User: The target is an archaeal co-chaperone DjlA N-terminal domain-containing protein.

Target sequence: MGEIHITNLSSVSMNEGTLDTVGVFRGATTLALQDGHLDDQEMRILARLSHALRLEDGTPVRVYEDIMATRDSDPGRVITRSEAMLAYGQVLEAYCTISEPSQEAALLLSYMRAVFDINETEHREFVRSVDRHLEQVVHRNVAAQLRTTIDDAIELVTNPLQNLRIKK

Starting antibody Fv, with heavy and light chains each numbered sequentially: VH: QVQLVQSGAEVKKPGSSVKVSCKASGYTFTNYDMHWVRQAPGQGLEWIGVIVPAIDITAYNQKFKGRATITADKSTSTAYMELSSLRSEDTAVYYCARDAYGFPSFLYQLAVWGQGTLVTVSS VL: QIQLTQSPSSLSASVGDRVTITCSASSSVGYMYWYQQKPGKAPKAWIYKTSNLVSGVPSRFSGSGSGTDYTLTISSLQPEDFATYYCQQYRGFRVTFGGGTKVEIK

This is the structural model for those sequences.
Amino acid sequence: MGEIHITNLSSVSMNEGTLDTVGVFRGATTLALQDGHLDDQEMRILARLSHALRLEDGTPVRVYEDIMATRDSDPGRVITRSEAMLAYGQVLEAYCTISEPSQEAALLLSYMRAVFDINETEHREFVRSVDRHLEQVVHRNVAAQLRTTIDDAIELVTNPLQNLRIKK
Amino acid sequence: QVQLVQSGAEVKKPGSSVKVSCKASGYTFTNYDMHWVRQAPGQGLEWIGVIVPAIDITAYNQKFKGRATITADKSTSTAYMELSSLRSEDTAVYYCARDAYGFPSFLYQLAVWGQGTLVTVSS
Amino acid sequence: QIQLTQSPSSLSASVGDRVTITCSASSSVGYMYWYQQKPGKAPKAWIYKTSNLVSGVPSRFSGSGSGTDYTLTISSLQPEDFATYYCQQYRGFRVTFGGGTKVEIK
């Protein structure tokens, strides 16, 4: 018995080599629920992710229910590389608007980076783009406060969350 | 072929620590999660914890929190479980096991098992 | 934490017998997983998502159940089926096993 994968395409499980919108959102929500509840920062990041993935109304609640019942979710549409890059940028921007991001919020960002396979160069370009956007559209004092969050996001890339423990 | 090969048997004194290794081959190490499960002689299976190498997080059975440390070395595709402050009750076969579905599903059917490592704690 | 209680803890049966093992969860779960373990060997995945046989598992095995109550059934016991069977569930990142049911030769 060598490799074991979900290889029967007649099941409700999706192909492991293909990312879909519901699968990505489900993984993020599962990670956020490791404490048994969602805090405000996690909810804001998940809401922005849902919007970036263009999930239909009602899908996020149904995914939550599926997780709590330990059952499969129906797959969504397949994510292209350009959609993944857009979604990561939008999630990163949501993270950077948090004035005191929690470790749990930072973990969701790390999850999104891993799921979308965002390399160091791409991540740094997203951070620069978000920083530039925030200086253009927000008040100077607010931008200064958010720059601390952007610096934390840079530190996340250069100092991975190796010692973060999941509480449950 | 997917394989998990564990380090050899160990004999330890109470109060010491043990670190068991699990070398993975035949798949991309960061694509799947690694669990640790133990079995005392004549007893059932007891889950210790899991590591998610893709995002470097761990979760533990509360019984072992504070004594168990699960780590991984991605460059060698090797997971480790260290148990400290050993007692005679920690005598068991320790298994590593990989999930079936992979990151980011968090669907934990434990499909591939290592051969087990006997840890004997005697005074 | 969800607790899994298997019943019986052991049973004696003859080749050809129909064997039923139960697993009861302390609260509702969506799926149950089953493992077969022979002495001196690591467990093997046997049934996944309640009723699906792992590749290579003989068709005399079946699984069923929902909510809190799950079963593994062997329709006609064979000599190679004498083993210990464990049920298992997960929720979030955490895994729980049942206490096991040892199937012995009568």

Advisor: Every structure and binding outcome here comes from prediction rather than measurement.

User: Does the mutant with light K49Y and F93W bind less well than the starting design, our reference?

Advisor: Yes, it is predicted to bind less well. In the reference, light Lys49 forms a salt bridge with target Asp72, and light Phe93 rests against target Leu31 and Gln34. The mutant cannot be placed reliably. Losing the charge or fitting in a larger ring could each be responsible.

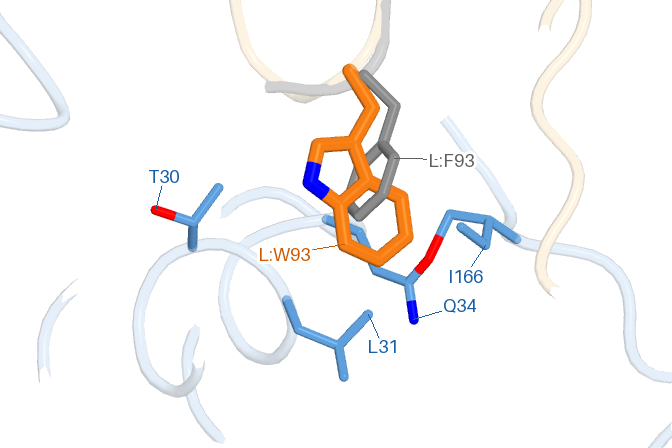
Light F93W is overlaid on the reference pose near target Thr30, Leu31 and Gln34, with the old side chain gray, the new one orange and target residues blue. Dashes in these pictures mark polar contacts in a single prediction; the text goes by what most predictions agree on, which may be fewer bonds.

User: Is light R94F worse at binding than the reference?

Advisor: Yes, it is predicted to be worse. Light Arg94 has no steady contact with the target, and the mutant's position is uncertain, so the contacts do not explain the loss.

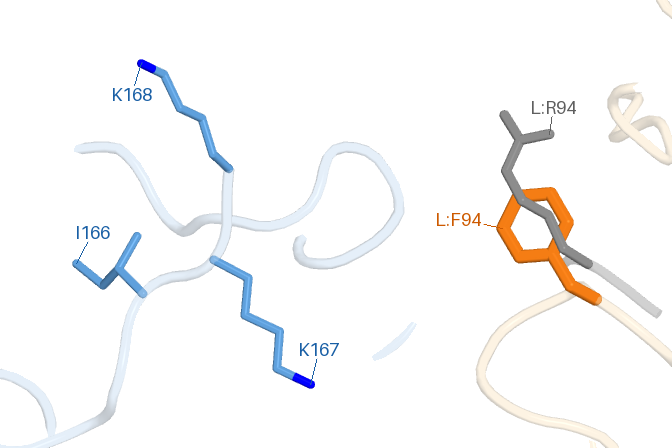
Light R94F is shown with target Ile166, Lys167 and Lys168.

User: Where does light R91G with F93I stand?

Advisor: Behind the reference in predicted binding. Light Arg91 only grazes target Met68 and Thr70, while light Phe93 lies against target Leu31 and Gln34. No dependable pose emerges for the mutant. Glycine may loosen CDR-L3, or isoleucine may cover less surface than the ring.

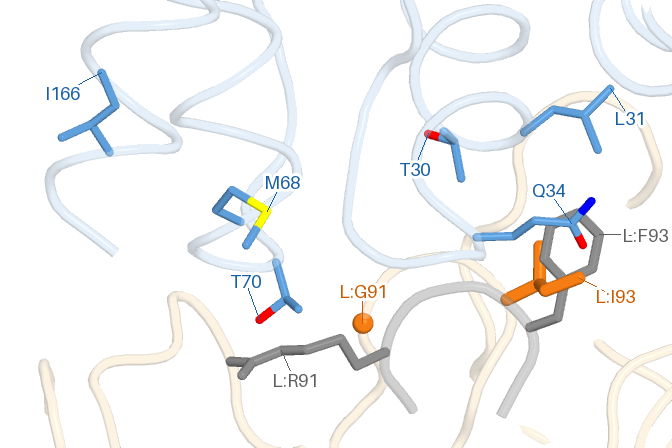
Light R91G and F93I appear with target Leu31, Gln34, Met68 and Thr70.

User: Does heavy F106P weaken binding?

Advisor: Yes, the computed binding is weaker. Heavy Phe106 in CDR-H3 sits against target Gly27, Thr30 and Tyr111, where the glycine's lack of a side chain plausibly leaves room for a ring. Proline removes that ring and restricts the backbone, and either effect may explain why the mutant has no clear placement.

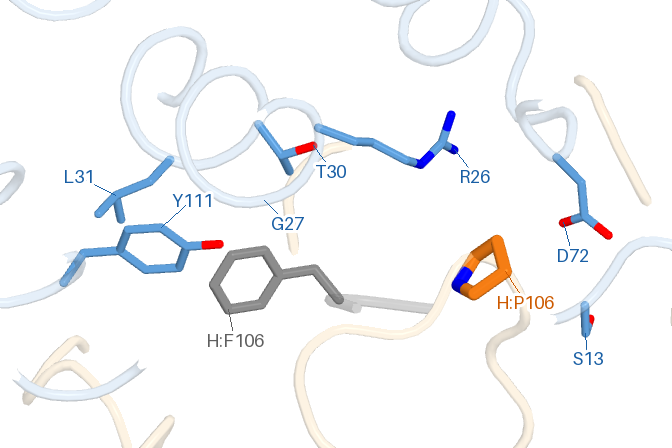
Heavy F106P is overlaid on the reference pose beside target Gly27, Thr30 and Tyr111.

User: Is heavy Y32N with light Y90H a worse binder?

Advisor: Yes, as modelled. Heavy Tyr32 has no lasting target contact, whereas light Tyr90 leans on target Thr70. Losing that packing is a possible cause, but the mutant's pose is unresolved and neither change is tested alone.

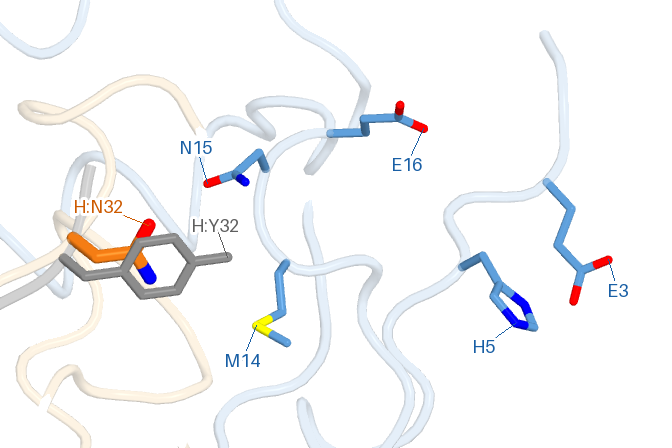
Heavy Y32N is shown with target His5, Met14 and Glu16.

User: Where does light R91D stand relative to the reference?

Advisor: Its predicted binding falls behind. Light Arg91 merely brushes target Met68 and Thr70, and the aspartate mutant has no trustworthy pose. Such faint contacts explain little, though reversing the charge might disturb the loop.

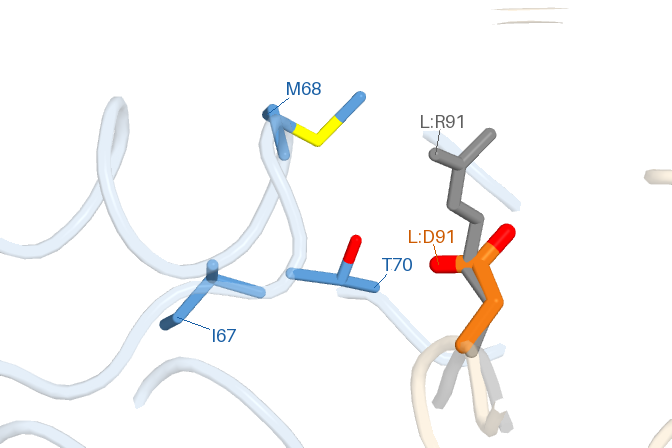
Light R91D is shown with target Ile67, Met68 and Thr70.

User: Does heavy I57F bind less well?

Advisor: No, it is predicted to bind far better, and it becomes the reference. Heavy Ile57 in CDR-H2 contacts only target Leu107, while phenylalanine also reaches target Leu31 and Gln34. The broad ring appears to bridge two helical leucines, probably burying more nonpolar surface. The binder also shifts, and light Phe93 gains contact with target Thr30.

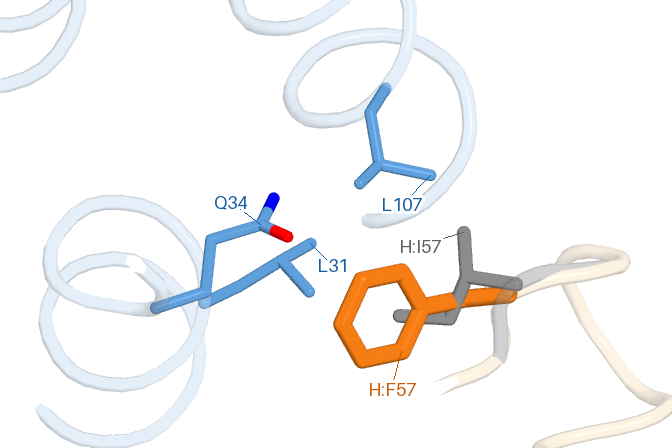
Heavy I57F is shown with target Leu31, Gln34 and Leu107, with the old binder overlaid on the new pose.

User: With heavy Phe57 carried forward, is light G30T worse?

Advisor: No, the predictions are comparable, so the reference keeps its glycine. Light Gly30 makes a backbone-to-backbone hydrogen bond with target Ala69. Threonine also bonds to that backbone and adds packing against target Arg71, while heavy Tyr101 and light Tyr48 pick up target Leu9. The extra contacts bring no evident advantage.

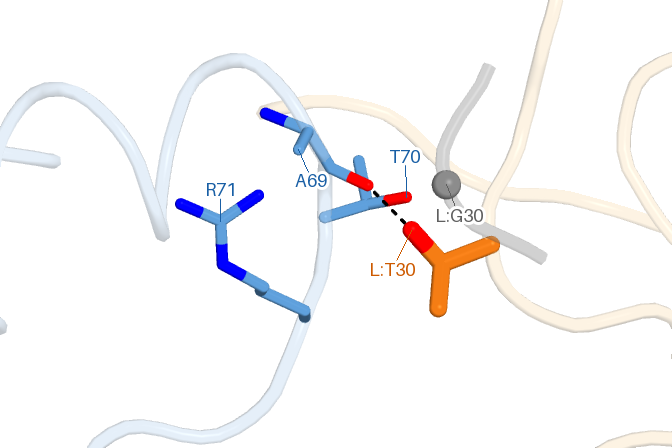
Light G30T is shown with target Ala69, Thr70 and Arg71.

User: How does heavy I55R with P104N compare?

Advisor: It is far behind in computed binding. In the reference, heavy Ile55 nestles against target Leu31, Leu107 and Ser110, and heavy Pro104 against target Tyr111 and Val115. The mutant finds no convincing pose. Both changes bring polar groups to largely nonpolar surfaces, and losing proline may also relax CDR-H3, but their effects cannot be separated.

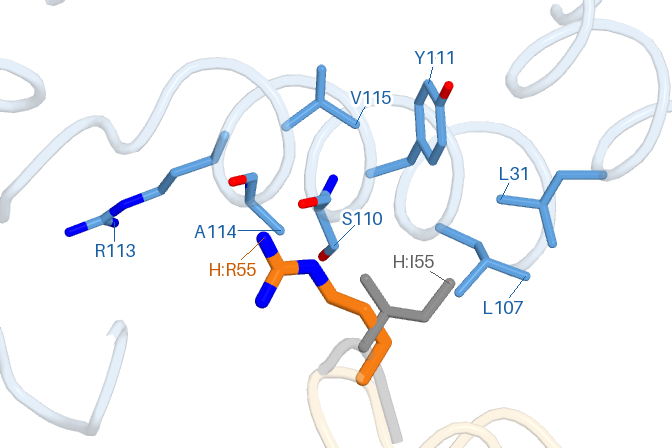
Heavy I55R is overlaid on the reference pose near target Leu31, Leu107 and Ser110.

User: Does heavy F57R with light Y31H bind less well?

Advisor: Yes, far less well, by prediction. Heavy Arg57 keeps contact with target Leu107 and hydrogen-bonds to Gln34, but loses the ring's contact with Leu31. Light Tyr31 lies against target Arg71 and Asp72 and hydrogen-bonds to the latter, whereas histidine only skims target Thr70 and Asp72 in a shifted pose. Either loss could matter, and the new hydrogen bond apparently does not compensate.

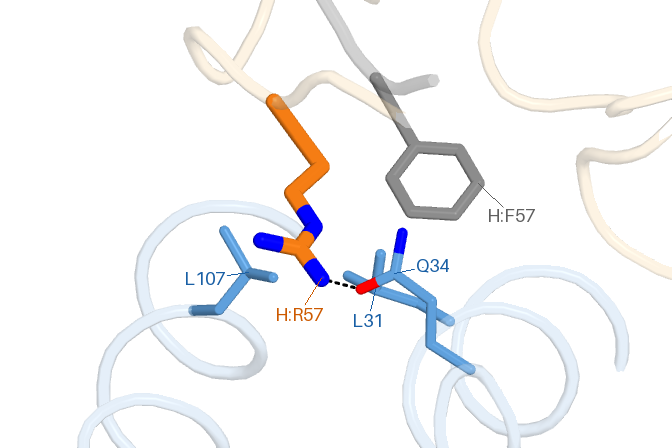
Heavy F57R is shown with target Leu31, Gln34 and Leu107.

User: Is heavy F103Y worse than the reference?

Advisor: Yes, its predicted binding is far worse. Heavy Phe103 fits against target Tyr111, Ala114 and Val115, a hydrophobic patch on a helix, and the mutant cannot be positioned with confidence. Tyrosine adds only a hydroxyl, which suggests that the site lacks either room or a hydrogen-bond partner for it.

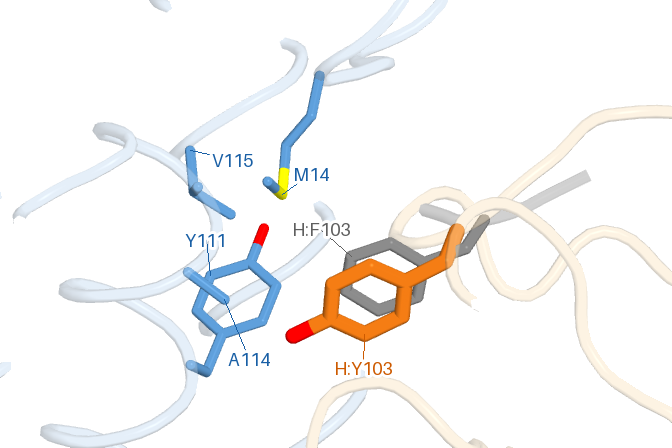
Heavy F103Y is shown with target Met14, Tyr111, Ala114 and Val115.

User: Where does heavy F103I stand?

Advisor: Far behind the reference, as modelled. The ring that meets target Tyr111, Ala114 and Val115 is gone, and no reliable pose remains. Isoleucine is also nonpolar, so hydrophobicity alone seems insufficient. The patch probably needs phenylalanine's reach and flat shape.

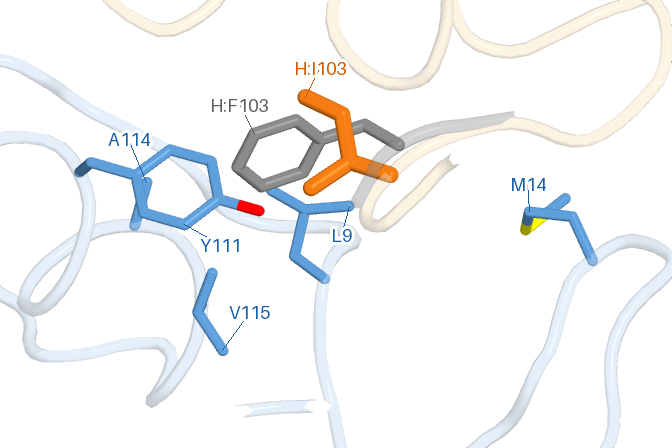
Heavy F103I is shown with target Leu9, Met14, Tyr111, Ala114 and Val115.

User: Does heavy T30S bind less well?

Advisor: No, it is expected to bind about as well, and the reference stays as it is. The pose shifts, but neither threonine nor serine at this CDR-H1 position holds a target contact, which fits a neutral result.

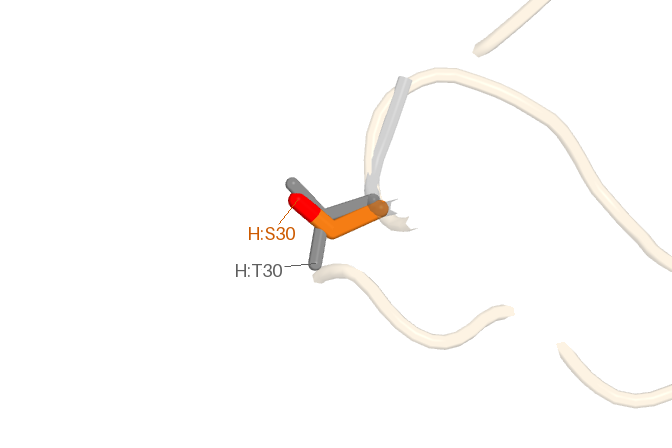
Heavy T30S is shown with the old binder overlaid on the new pose and no target residue close enough to draw.

User: Is heavy F103I with light F93I worse at binding?

Advisor: Yes, far worse in the prediction. Heavy Phe103 covers target Tyr111, Ala114 and Val115, and light Phe93 covers target Thr30, Leu31 and Gln34. Without the two rings, the pose is uncertain. Heavy F103I alone already causes a large predicted loss, so the light change's share is unknown.

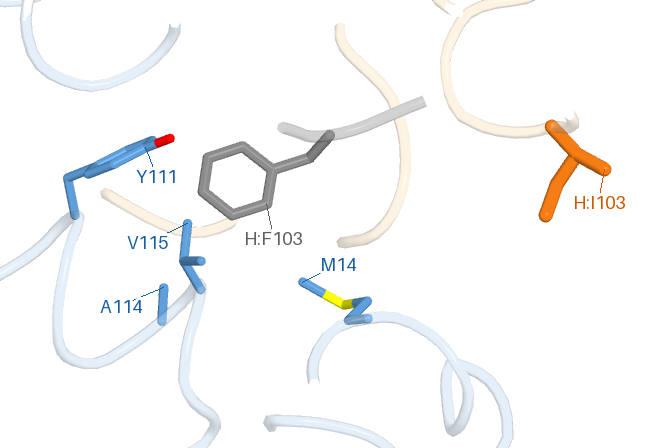
Heavy F103I is overlaid on the reference pose beside target Tyr111, Ala114 and Val115.

User: Where does heavy F57P fall relative to the reference?

Advisor: Far behind in predicted binding. Proline retains contact with target Leu107 but gives up Leu31 and Gln34. The pose shifts and heavy Ile55 gains target Tyr111, without making up the difference. Like isoleucine and arginine here, proline misses target Leu31, supporting the idea that spanning both leucines matters.

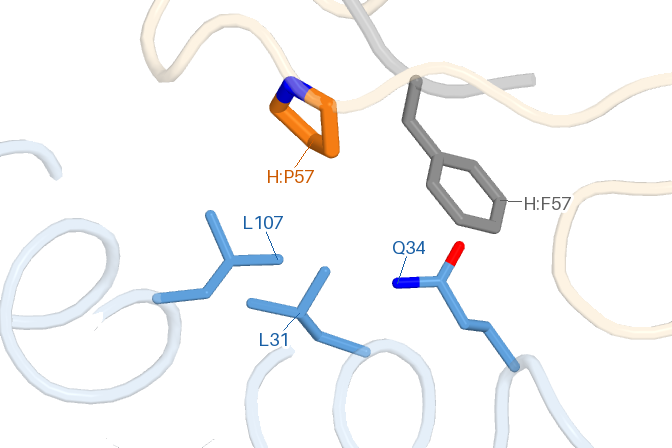
Heavy F57P is shown with target Leu31, Gln34 and Leu107.

User: Does heavy A100L with light G92I bind less well?

Advisor: No, it is predicted to bind better, and both changes enter the reference. Heavy Ala100 has no stable target contact, and leucine only just reaches target Ile6. Light Gly92 grazes target Thr30, whereas isoleucine settles against target Leu33 and Ile67. That added hydrophobic packing is a plausible contributor, but the pose also shifts, and neither change can be credited alone.

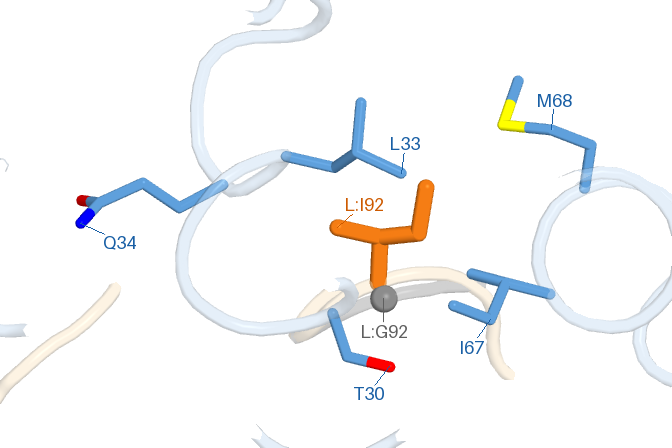
Light G92I is shown with target Thr30, Leu33 and Ile67.

User: Which design ranks best overall?

Advisor: The one carrying heavy I57F, heavy A100L and light G92I. It is predicted to bind far better than the start, with a confidently modelled interface.

Its sequence: VH: QVQLVQSGAEVKKPGSSVKVSCKASGYTFTNYDMHWVRQAPGQGLEWIGVIVPAIDFTAYNQKFKGRATITADKSTSTAYMELSSLRSEDTAVYYCARDLYGFPSFLYQLAVWGQGTLVTVSS VL: QIQLTQSPSSLSASVGDRVTITCSASSSVGYMYWYQQKPGKAPKAWIYKTSNLVSGVPSRFSGSGSGTDYTLTISSLQPEDFATYYCQQYRIFRVTFGGGTKVEIK

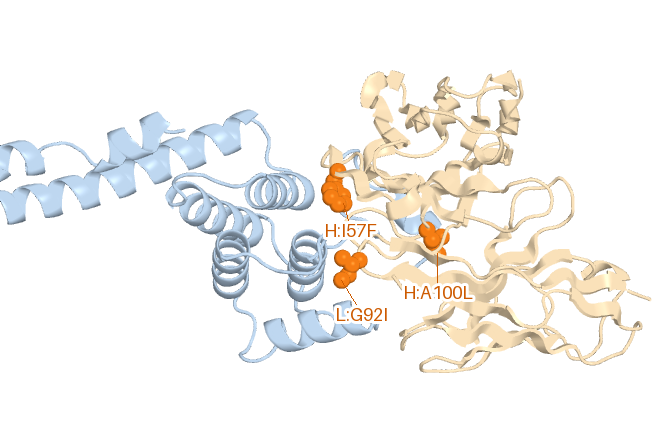
The whole final complex shows the target in pale blue, the binder in pale orange and side chains that differ from the start as orange spheres.

User: What does this target want from a binder?

Advisor: The predictions favor well-fitted nonpolar side chains against its helices. The clearest cases are phenylalanine at heavy 57, spanning target Leu31, Gln34 and Leu107, and at heavy 103, against target Tyr111, Ala114 and Val115. Heavy Phe106 is also preferred to proline beside target Gly27. Heavy Ile55 and Pro104 and light Tyr90, Ile92 and Phe93 extend the packing, though their evidence comes only from paired changes.

Around target Ala69 to Asp72, the favored designs make polar contacts. Light Lys49 and Tyr31 supply a positive charge and a hydrogen bond to target Asp72, while either glycine or threonine at light 30 bonds to the backbone of target Ala69.

The predictions disfavor tyrosine or isoleucine at heavy 103, proline at heavy 57 or 106 and, less certainly, arginine against the target's leucines. They also favor keeping light Arg91 and Arg94, even though these make little or no direct contact.